# Antibody Fv replacements against the transcriptional repressor SdpR

Target, bacterial SdpR: MSYLTEFFKIVSDETRLRIVILLAQGDLYVCQISGILNLSQPKVSKHLSKLRDLNYVVDERKEKYILYSLNLKDDVIKKLVQNIAENIEHYPVLSEDRKHLADKQIHLSQCKTKLPG

Starting Fv, numbered sequentially along each chain: VH: DVQLQESGPSLVKPSQTLSLTCSVTGDSISRGFWSWIRKFPGNRLEYMGYVYEDDITYYNPSLKSRISITRDTSKNQYYLDLNSVTTEDTATYYCANADLEYWGQGTLVTVSA VL: DIVLTQSPATLSVTPGNSVSLSCRASQSVDNDLHWYQQKSHESPRLLIKADNERASGIPSRFSGSGSGTDFTLSINSVETEDFGMYFCQQSNRDPFTFGGGTKLEIK

Here is the predicted structure of the unmutated complex.
């Protein structure tokens, strides 16, 4: 019960919900998430840190980048998140995020911006 | 208590590189974002960029070809290099933590022949 | 870049009266709008973070309100130590940007 209510409290924040739904569709680097959501990397990183502290995501270092993956343990929550992702057209903000996810130019561009020039 | 302190030259000639050091106590720079900001004469503030974990950086596009931010976690210091300066780079330079809650005292750097 | 427009540029007030300072963003910044005070020869001091959360040690006479594009810093019963420059800053999008400032001065 406490895991379930804690999860709902955490994803009641719009940005964290958007991050969770994006990661349900595939693993992403911070710079990609920032580009897709059109949010600053510090803002995205704070939300990812909170999700990581609660073990809802895990990170893995890949050279100069940190890759984030969804790490939900509860089967009911997994199915809920998957159901939202599969019905994303009902939620305009999430639908726009998925369009940006498909646009390699947007989120690759953000990653190149982070590299020392 | 987090404290930041800028250090470096107060006078730099045009076309040279402006180099500053931020020394941090009370927190480790190995985690989080560590920023540089400058304030021009006339009270205009400009966010310059940050260094993040694993030496990931962000630079304001207005400075992208001239700016470099690096760090040395063993000294708990991070650095600003601004290349090819002009008199328009005369400003007070601040270092600050991720939330811009803790700022250094600022150091005035004048670019003059 | 998101442009933050502060108004008025200068605000003269008699101590004891209340004032409101405006910050308008060129695009929505949700609640990622912060307020700073800067007195002469000092570093900026964070007053309000995330639109309406007072920073540690900030008196309750300071409050923030608004969302999206229109934000207000309110100072109830202005005290003599409150005079100085006030800046808004957004952290919603890179790069972070600051407003041009409002000077609060004694009338």
């Amino acid at each position: 019960m406490s895991y379930l209510t804690e999860f709902f409290k955490i994803v009641s924040d719009e940005t964290r919900l958007r991050i969770v739904i994006l990661l349900a569709q595939g693993d992403l680097y911070v710079c990609q998430i920032s580009g897709i959501l059109n949010l600053s990397q510090p803002k995205v990183s704070k939300h990812l840190s909170k999700l990581r502290d609660l073990n809802y995501v895990v990170d893995e270092r890949k050279e100069k980048y940190i890759l984030y993956s969804l790490n939900l343990k509860d089967d009911v929550i997994k199915k809920l998140v998957q159901n939202i992702a599969e019905n994303i057209e009902h939620y305009p903000v999430l639908s726009e995020d998925r369009k940006h996810l498909a646009d390699k130019q947007i989120h690759l561009s953000q990653c190149k911006t982070k590299l020392p020039g | 208590d987090v404290q930041l302190q800028e250090s470096g030259p107060s006078l730099v000639k045009p076309s040279q590189t402006l180099s500053l050091t931020c020394s941090v106590t009370g927190d480790s720079i190995s985690r989080g974002f560590w920023s540089w900001i400058r304030k021009f004469p006339g009270n205009r503030l400009e966010y310059m960029g940050y260094v993040y974990e694993d030496d990931i950086t962000y630079y304001n596009p207005s400075l992208k070809s001239r700016i470099s931010i690096t760090r040395d976690t063993s000294k708990n210091q991070y650095y600003l290099d601004l290349n090819s300066v002009t008199t328009e780079d005369t400003a007070t330079y601040y270092c600050a933590n991720a939330d811009l809650e803790y700022w250094g005292q600022g150091t005035l750097v004048t670019v003059s022949a | 870049d998101i442009v933050l427009t502060q108004s008025p540029a200068t605000l003269s007030v008699t101590p004891g009266n209340s004032v409101s300072l405006s910050c308008r963003a060129s695009q929505s910044v949700d609640n990622d709008l912060h307020w700073y005070q800067q007195k002469s020869h000092e570093s900026p001091r964070l007053l309000i973070k995330a639109d309406n959360e007072r920073a540690s040690g900030i008196p309750s006479r300071f409050s923030g309100s608004g969302s999206g594009t229109d934000f207000t810093l309110s100072i109830n019963s202005v005290e003599t130590e409150d005079f100085g420059m006030y800046f808004c800053q957004q952290s919603n999008r890179d790069p972070f940007t600051f407003g041009g400032g409002t000077k609060l001065e004694i009338k």

All structures and binding outcomes here were computed, and none was measured.

## 1. Heavy F33I/Y59V and light N92F

Heavy F33 lay against target P42 and S45, heavy Y59 had no stable contact, and light N92 made a backbone-to-backbone hydrogen bond with target S40. Together the replacements are expected to reduce affinity.

Light F92 kept that bond and added packing on target L39 and K43, and heavy V59 reached target K112. Heavy I33, however, touched only P42, and heavy I56 left target K64. These losses may have outweighed the gains.

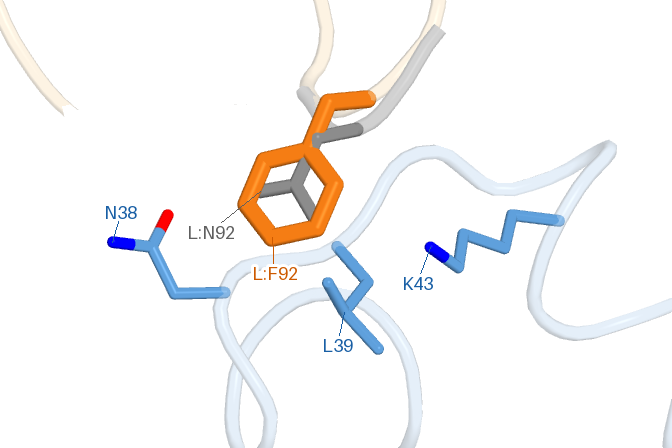
Light N92F near target N38, L39 and K43, with the old side chain gray, the new one orange and the target's residues blue. Only one of the repeated predictions is pictured each time, with dashes for its possible hydrogen bonds; the text goes by what most predictions agree on, which may be fewer bonds.

## 2. Heavy Y50V

Y50, in CDR-H2, rested on target P42. The variant ranked far worse than the starting design.

No reliable binding pose emerged. Aromatic rings pack well against proline, and a short, branched valine may be a poor substitute.

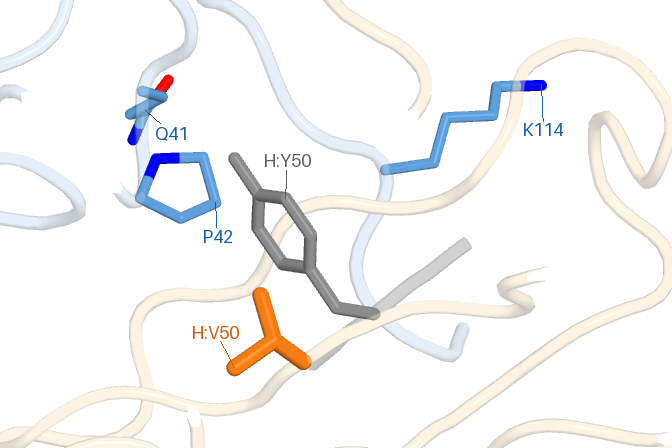
Heavy Y50V with target Q41, P42 and K114.

## 3. Light N92E/R93G/F96Y

In CDR-L3, N92 bonded to target S40, R93 packed against target N38 and hydrogen-bonded to its backbone, and F96 touched target P42. A large drop in affinity is predicted.

The Fv could not be placed with confidence. Glycine may have loosened the loop, but no single replacement can be blamed.

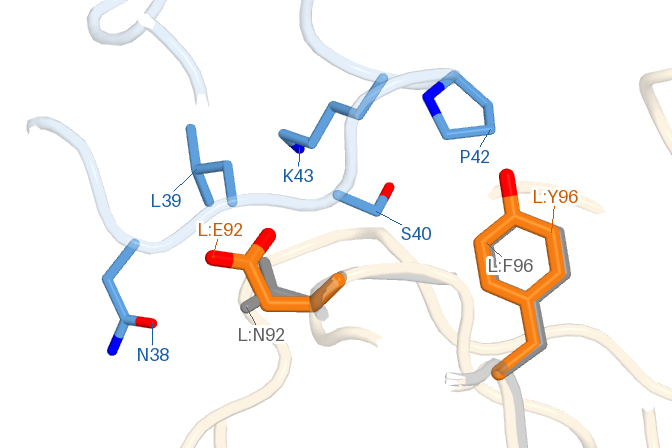
Light N92E/F96Y, laid onto the earlier design's pose, with target N38, L39, S40, P42 and K43.

## 4. Light R93K

R93 held target N38 through packing and a hydrogen bond to its backbone. Lysine is expected to enhance affinity, and this variant became the best design so far.

K93 preserved both interactions, as suits another long, positive side chain, and heavy D54 gained packing on target I66. The nearly unchanged contacts do not clearly explain the improvement.

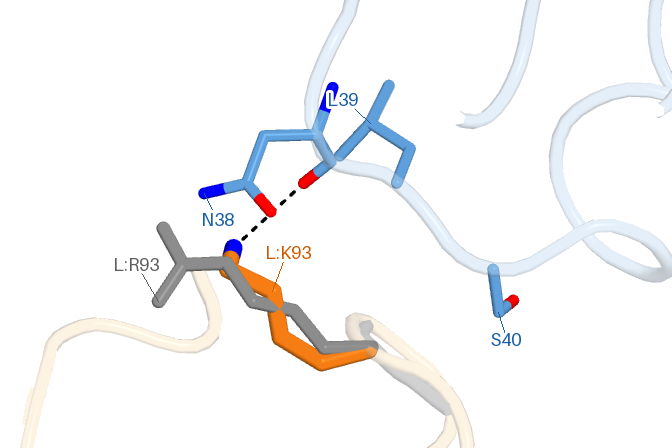
Light R93K beside target N38, L39 and S40.

## 5. Heavy D54R

D54, in CDR-H2, formed a salt bridge with target R61 and packed against R61 and I66. Reversing its charge left the ranking about level, so the replacement was not kept.

R54 retained the packing, paired with target D59 and hydrogen-bonded to R61 through the backbone. Heavy E53 also paired with target R52. With both charges available on this target patch, one salt bridge apparently could stand in for another.

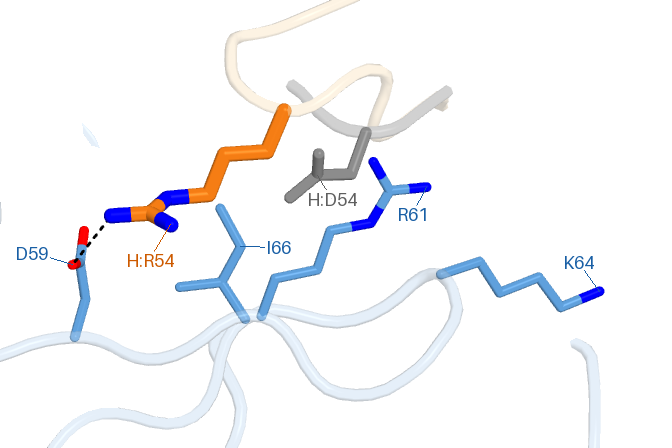
Heavy D54R among target D59, R61, K64 and I66.

## 6. Heavy T57N and light S91L/K93H

Heavy T57 had no lasting contact, light S91 made a backbone hydrogen bond to target S40, and light K93 held target N38. This combination ranked far worse than the best design so far.

Both light positions kept their interactions, heavy N57 remained unengaged, and light D30 and N92 gained polar contacts with target K43. Heavy D54 lost its packing on target R61, but the contacts hardly account for so large a decline.

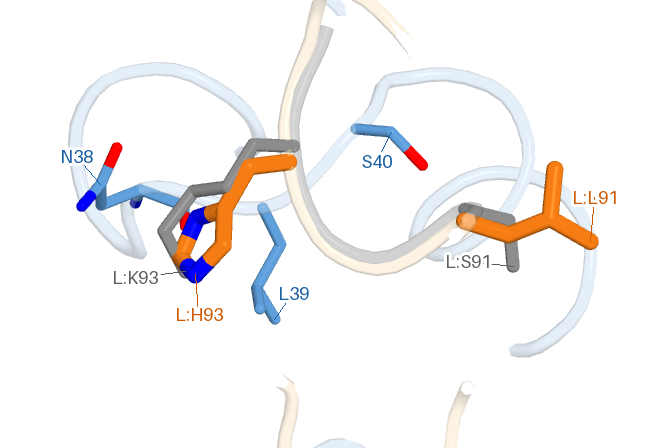
Light S91L/K93H with target N38, L39 and S40.

## 7. Heavy I56R/Y58Q/D99S

I56 grazed target K64, Y65 and I66, Y58 had no stable partner, and D99 in CDR-H3 formed a salt bridge with target K46. Predicted affinity fell.

R56 packed against target C31 and Y65, and Q58 brushed target Q110. Neutral S99 lost the K46 pairing, while heavy D54 lost target R61. Giving up those salt bridges may have cost more than the new contacts returned.

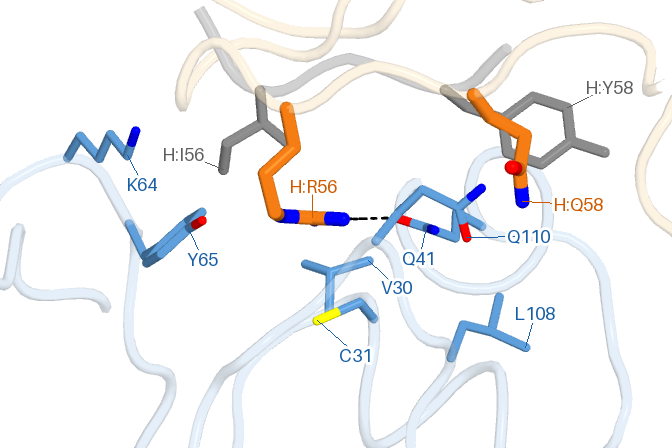
Heavy I56R/Y58Q with nearby target residues, including C31, K64, Y65 and Q110.

## 8. Light N92P

N92 was joined to target S40 backbone to backbone. Proline here is expected to reduce affinity sharply.

The prediction yielded no dependable pose. Proline lacks an amide hydrogen and restricts backbone angles, so it probably disturbed the loop's pairing with S40.

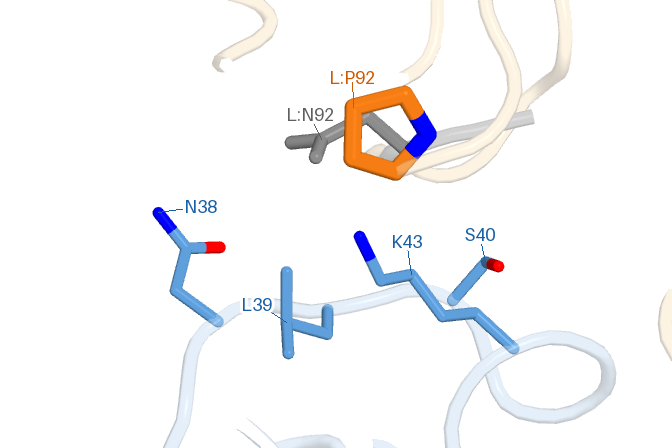
Light N92P near target N38, L39, S40 and K43.

## 9. Heavy F33G

In the best design so far, F33 of CDR-H1 covered target Q41, P42 and S45. The glycine variant ranked worse.

G33 made no lasting contact and the pose shifted. Heavy D54 lost target R61, while heavy R31 and E53 paired with target D53 and R52, respectively. Removing the ring likely took away a support on the target helix.

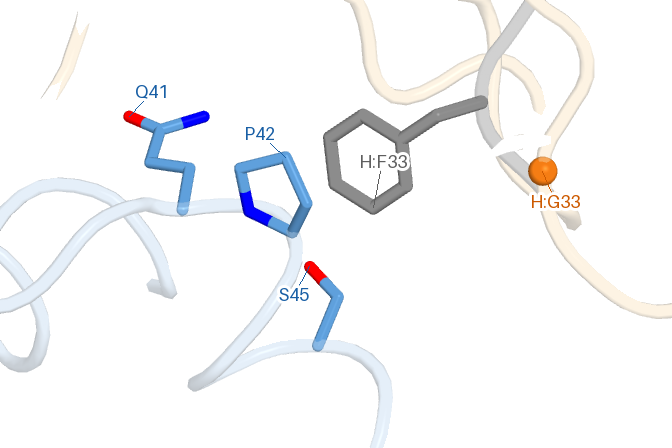
Heavy F33G facing target Q41, P42 and S45.

## 10. Light F96P

F96 lay against target P42. The replacement is expected to reduce affinity greatly.

P96 had no stable target contact, and heavy D54 lost its packing on target I66. Proline's small ring probably could not reach P42, and may also have reshaped CDR-L3.

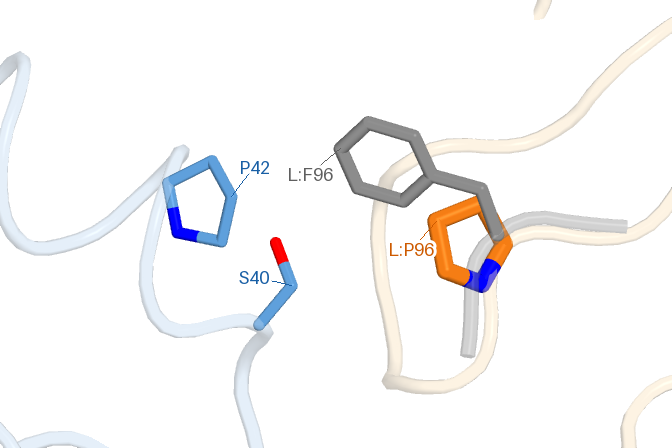
Light F96P with target S40 and P42.

## 11. Heavy T57S

T57 had no consistent partner on the target. Expected affinity was essentially unchanged, and threonine stayed.

S57 only skimmed target K114 and L115. Elsewhere, heavy Y52 gained target V30 and heavy D54 lost target R61. Dropping a methyl group at this peripheral position seemed to matter little.

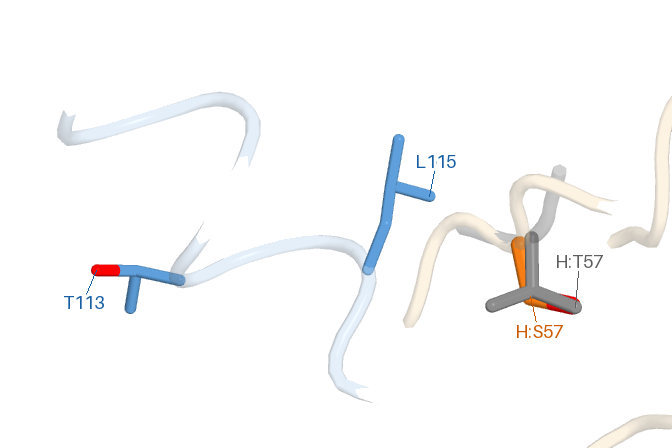
Heavy T57S near target T113 and L115.

## 12. Heavy F33I

F33 spanned target Q41, P42 and S45, and isoleucine was now tried there alone. It ranked worse than the best design so far.

I33 reached only P42. Together with the glycine result, this suggests that the site needs a ring's breadth as well as hydrophobicity. The same loss may have contributed in trial 1.

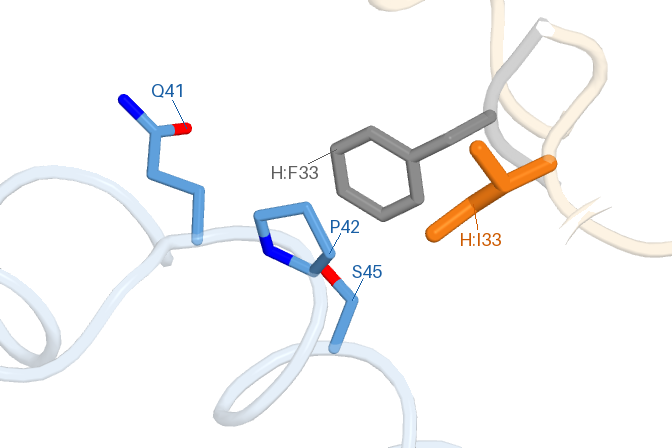
Heavy F33I against target Q41, P42 and S45.

## 13. Heavy Y50N/E53T/T57G

Y50 packed against target P42, E53 lightly touched target R52 and I66, and T57 was unengaged. The ranking hardly moved, and none of these replacements was carried forward.

N50 only grazed P42, and heavy D54 lost its packing. However, T53 packed against target K64 and I66 and bonded to the K64 backbone, while G57 made a backbone hydrogen bond with target K112. These gains may have compensated. Unlike in trial 2, the Fv tolerated losing the ring at heavy 50.

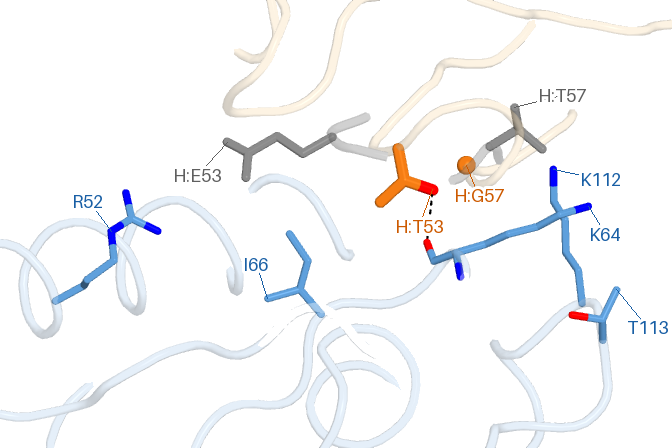
Heavy E53T/T57G with target R52, K64, I66, K112 and T113.

## 14. Light N92D/K93T/D94S

N92 bonded to target S40 and K93 to target N38, while D94 packed against S40 and hydrogen-bonded to the target Q41 backbone. The variant ranked far worse.

No trustworthy pose was found. Shortening residues 93 and 94 may have weakened the hold on the target loop, though the three effects cannot be separated.

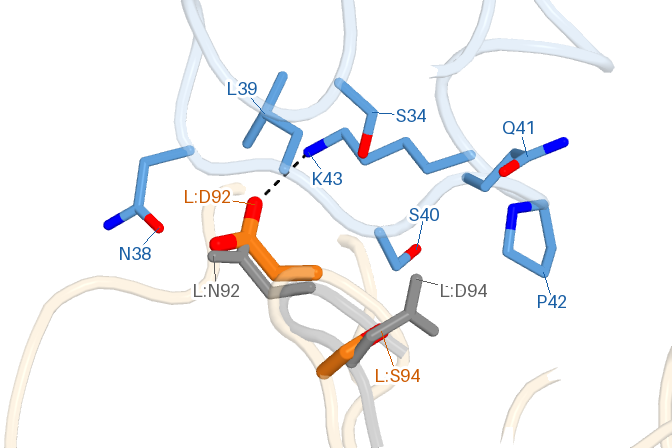
Light N92D/D94S beside target N38, L39, S40, Q41, P42 and K43.

## 15. Heavy E53W

E53 made only glancing contact with target R52 and I66. Tryptophan is expected to reduce affinity.

W53 packed against target R61 and I66, while heavy D54 lost its packing on R61. The bulky ring may have crowded its neighbor, and it removed a negative charge near two target arginines.

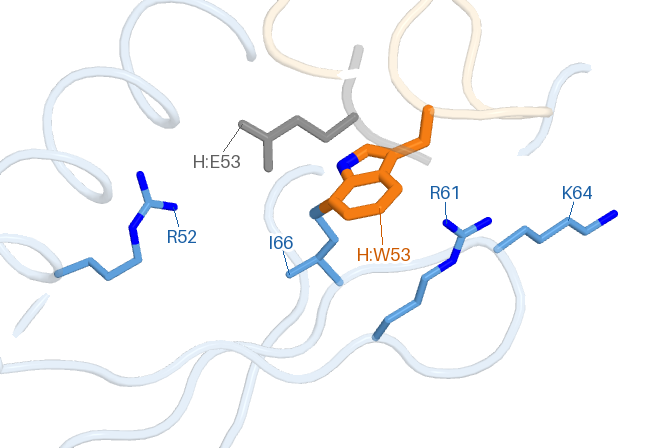
Heavy E53W among target R52, R61, K64 and I66.

## 16. Heavy D54G/I56H and light N92D

Heavy D54 touched target R61 and I66, forming a salt bridge with R61. Heavy I56 brushed target K64, Y65 and I66, and light N92 bonded to target S40. The combination is expected to enhance affinity and became the best design so far.

Heavy G54 only grazed K64, but H56 packed against K64 and Y65 and hydrogen-bonded to the K64 backbone. Light D92 kept the S40 bond and, along with light D30, formed a salt bridge with target K43. Heavy Y52 gained a hydrogen bond to target Q41. These polar contacts plausibly helped, although no replacement was tested alone. N92D was evidently tolerable with light K93 and D94 intact.

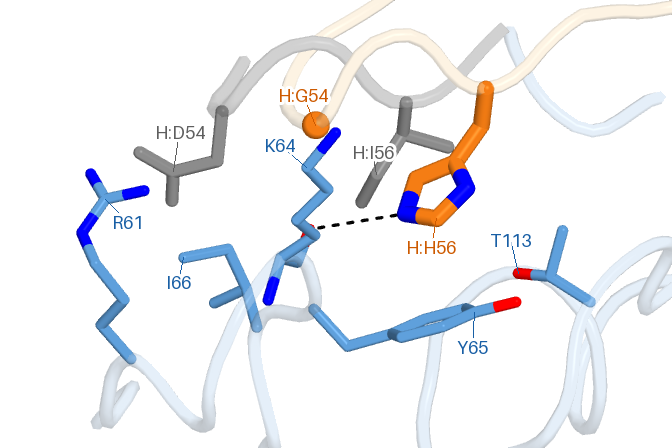
Heavy D54G/I56H with target R61, K64, Y65, I66 and T113.

## What SdpR wants from a binder

The best design overall carried heavy D54G/I56H and light N92D/R93K. It ranked far better than the start, with a confidently predicted interface.

Final sequence: VH: DVQLQESGPSLVKPSQTLSLTCSVTGDSISRGFWSWIRKFPGNRLEYMGYVYEGDHTYYNPSLKSRISITRDTSKNQYYLDLNSVTTEDTATYYCANADLEYWGQGTLVTVSA VL: DIVLTQSPATLSVTPGNSVSLSCRASQSVDNDLHWYQQKSHESPRLLIKADNERASGIPSRFSGSGSGTDFTLSINSVETEDFGMYFCQQSDKDPFTFGGGTKLEIK

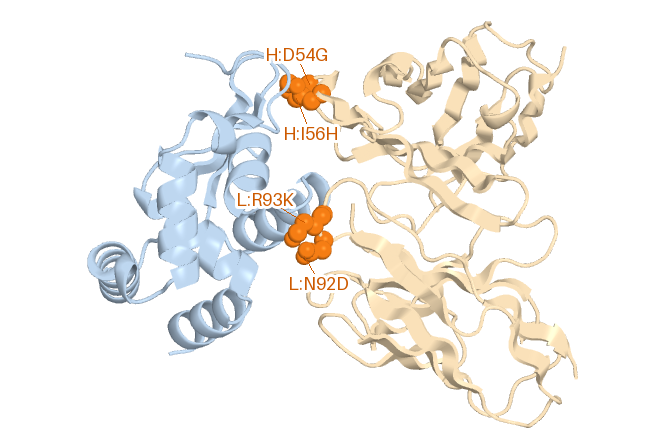
The whole final complex, with the target pale blue, the binder pale orange and side chains that differ from the start as orange spheres.

The predictions favor an interface centered on target N38 through S45. Light 91–94 supplied hydrogen bonds involving the backbone there, best with S91, D92, K93 and D94. Target P42 favored aromatic neighbors at heavy 33, heavy 50 and light 96, although heavy Y50 was dispensable in one combination. Heavy Y50 and Y52 also hydrogen-bonded to target Q41.

Around this core, the best design met positive target residues with acids: light D30, D32 and D92 at K43, heavy E53 at R61 and heavy D55 at K64. Heavy H56 offered both a ring and a hydrogen bond at target K64 and Y65, while heavy 54 and 57 appeared more permissive.

The predictions argue against proline at light 92 or 96, smaller side chains at heavy 33, valine at heavy 50 and tryptophan at heavy 53. Every trial that changed several CDR-L3 residues at once also ranked far worse.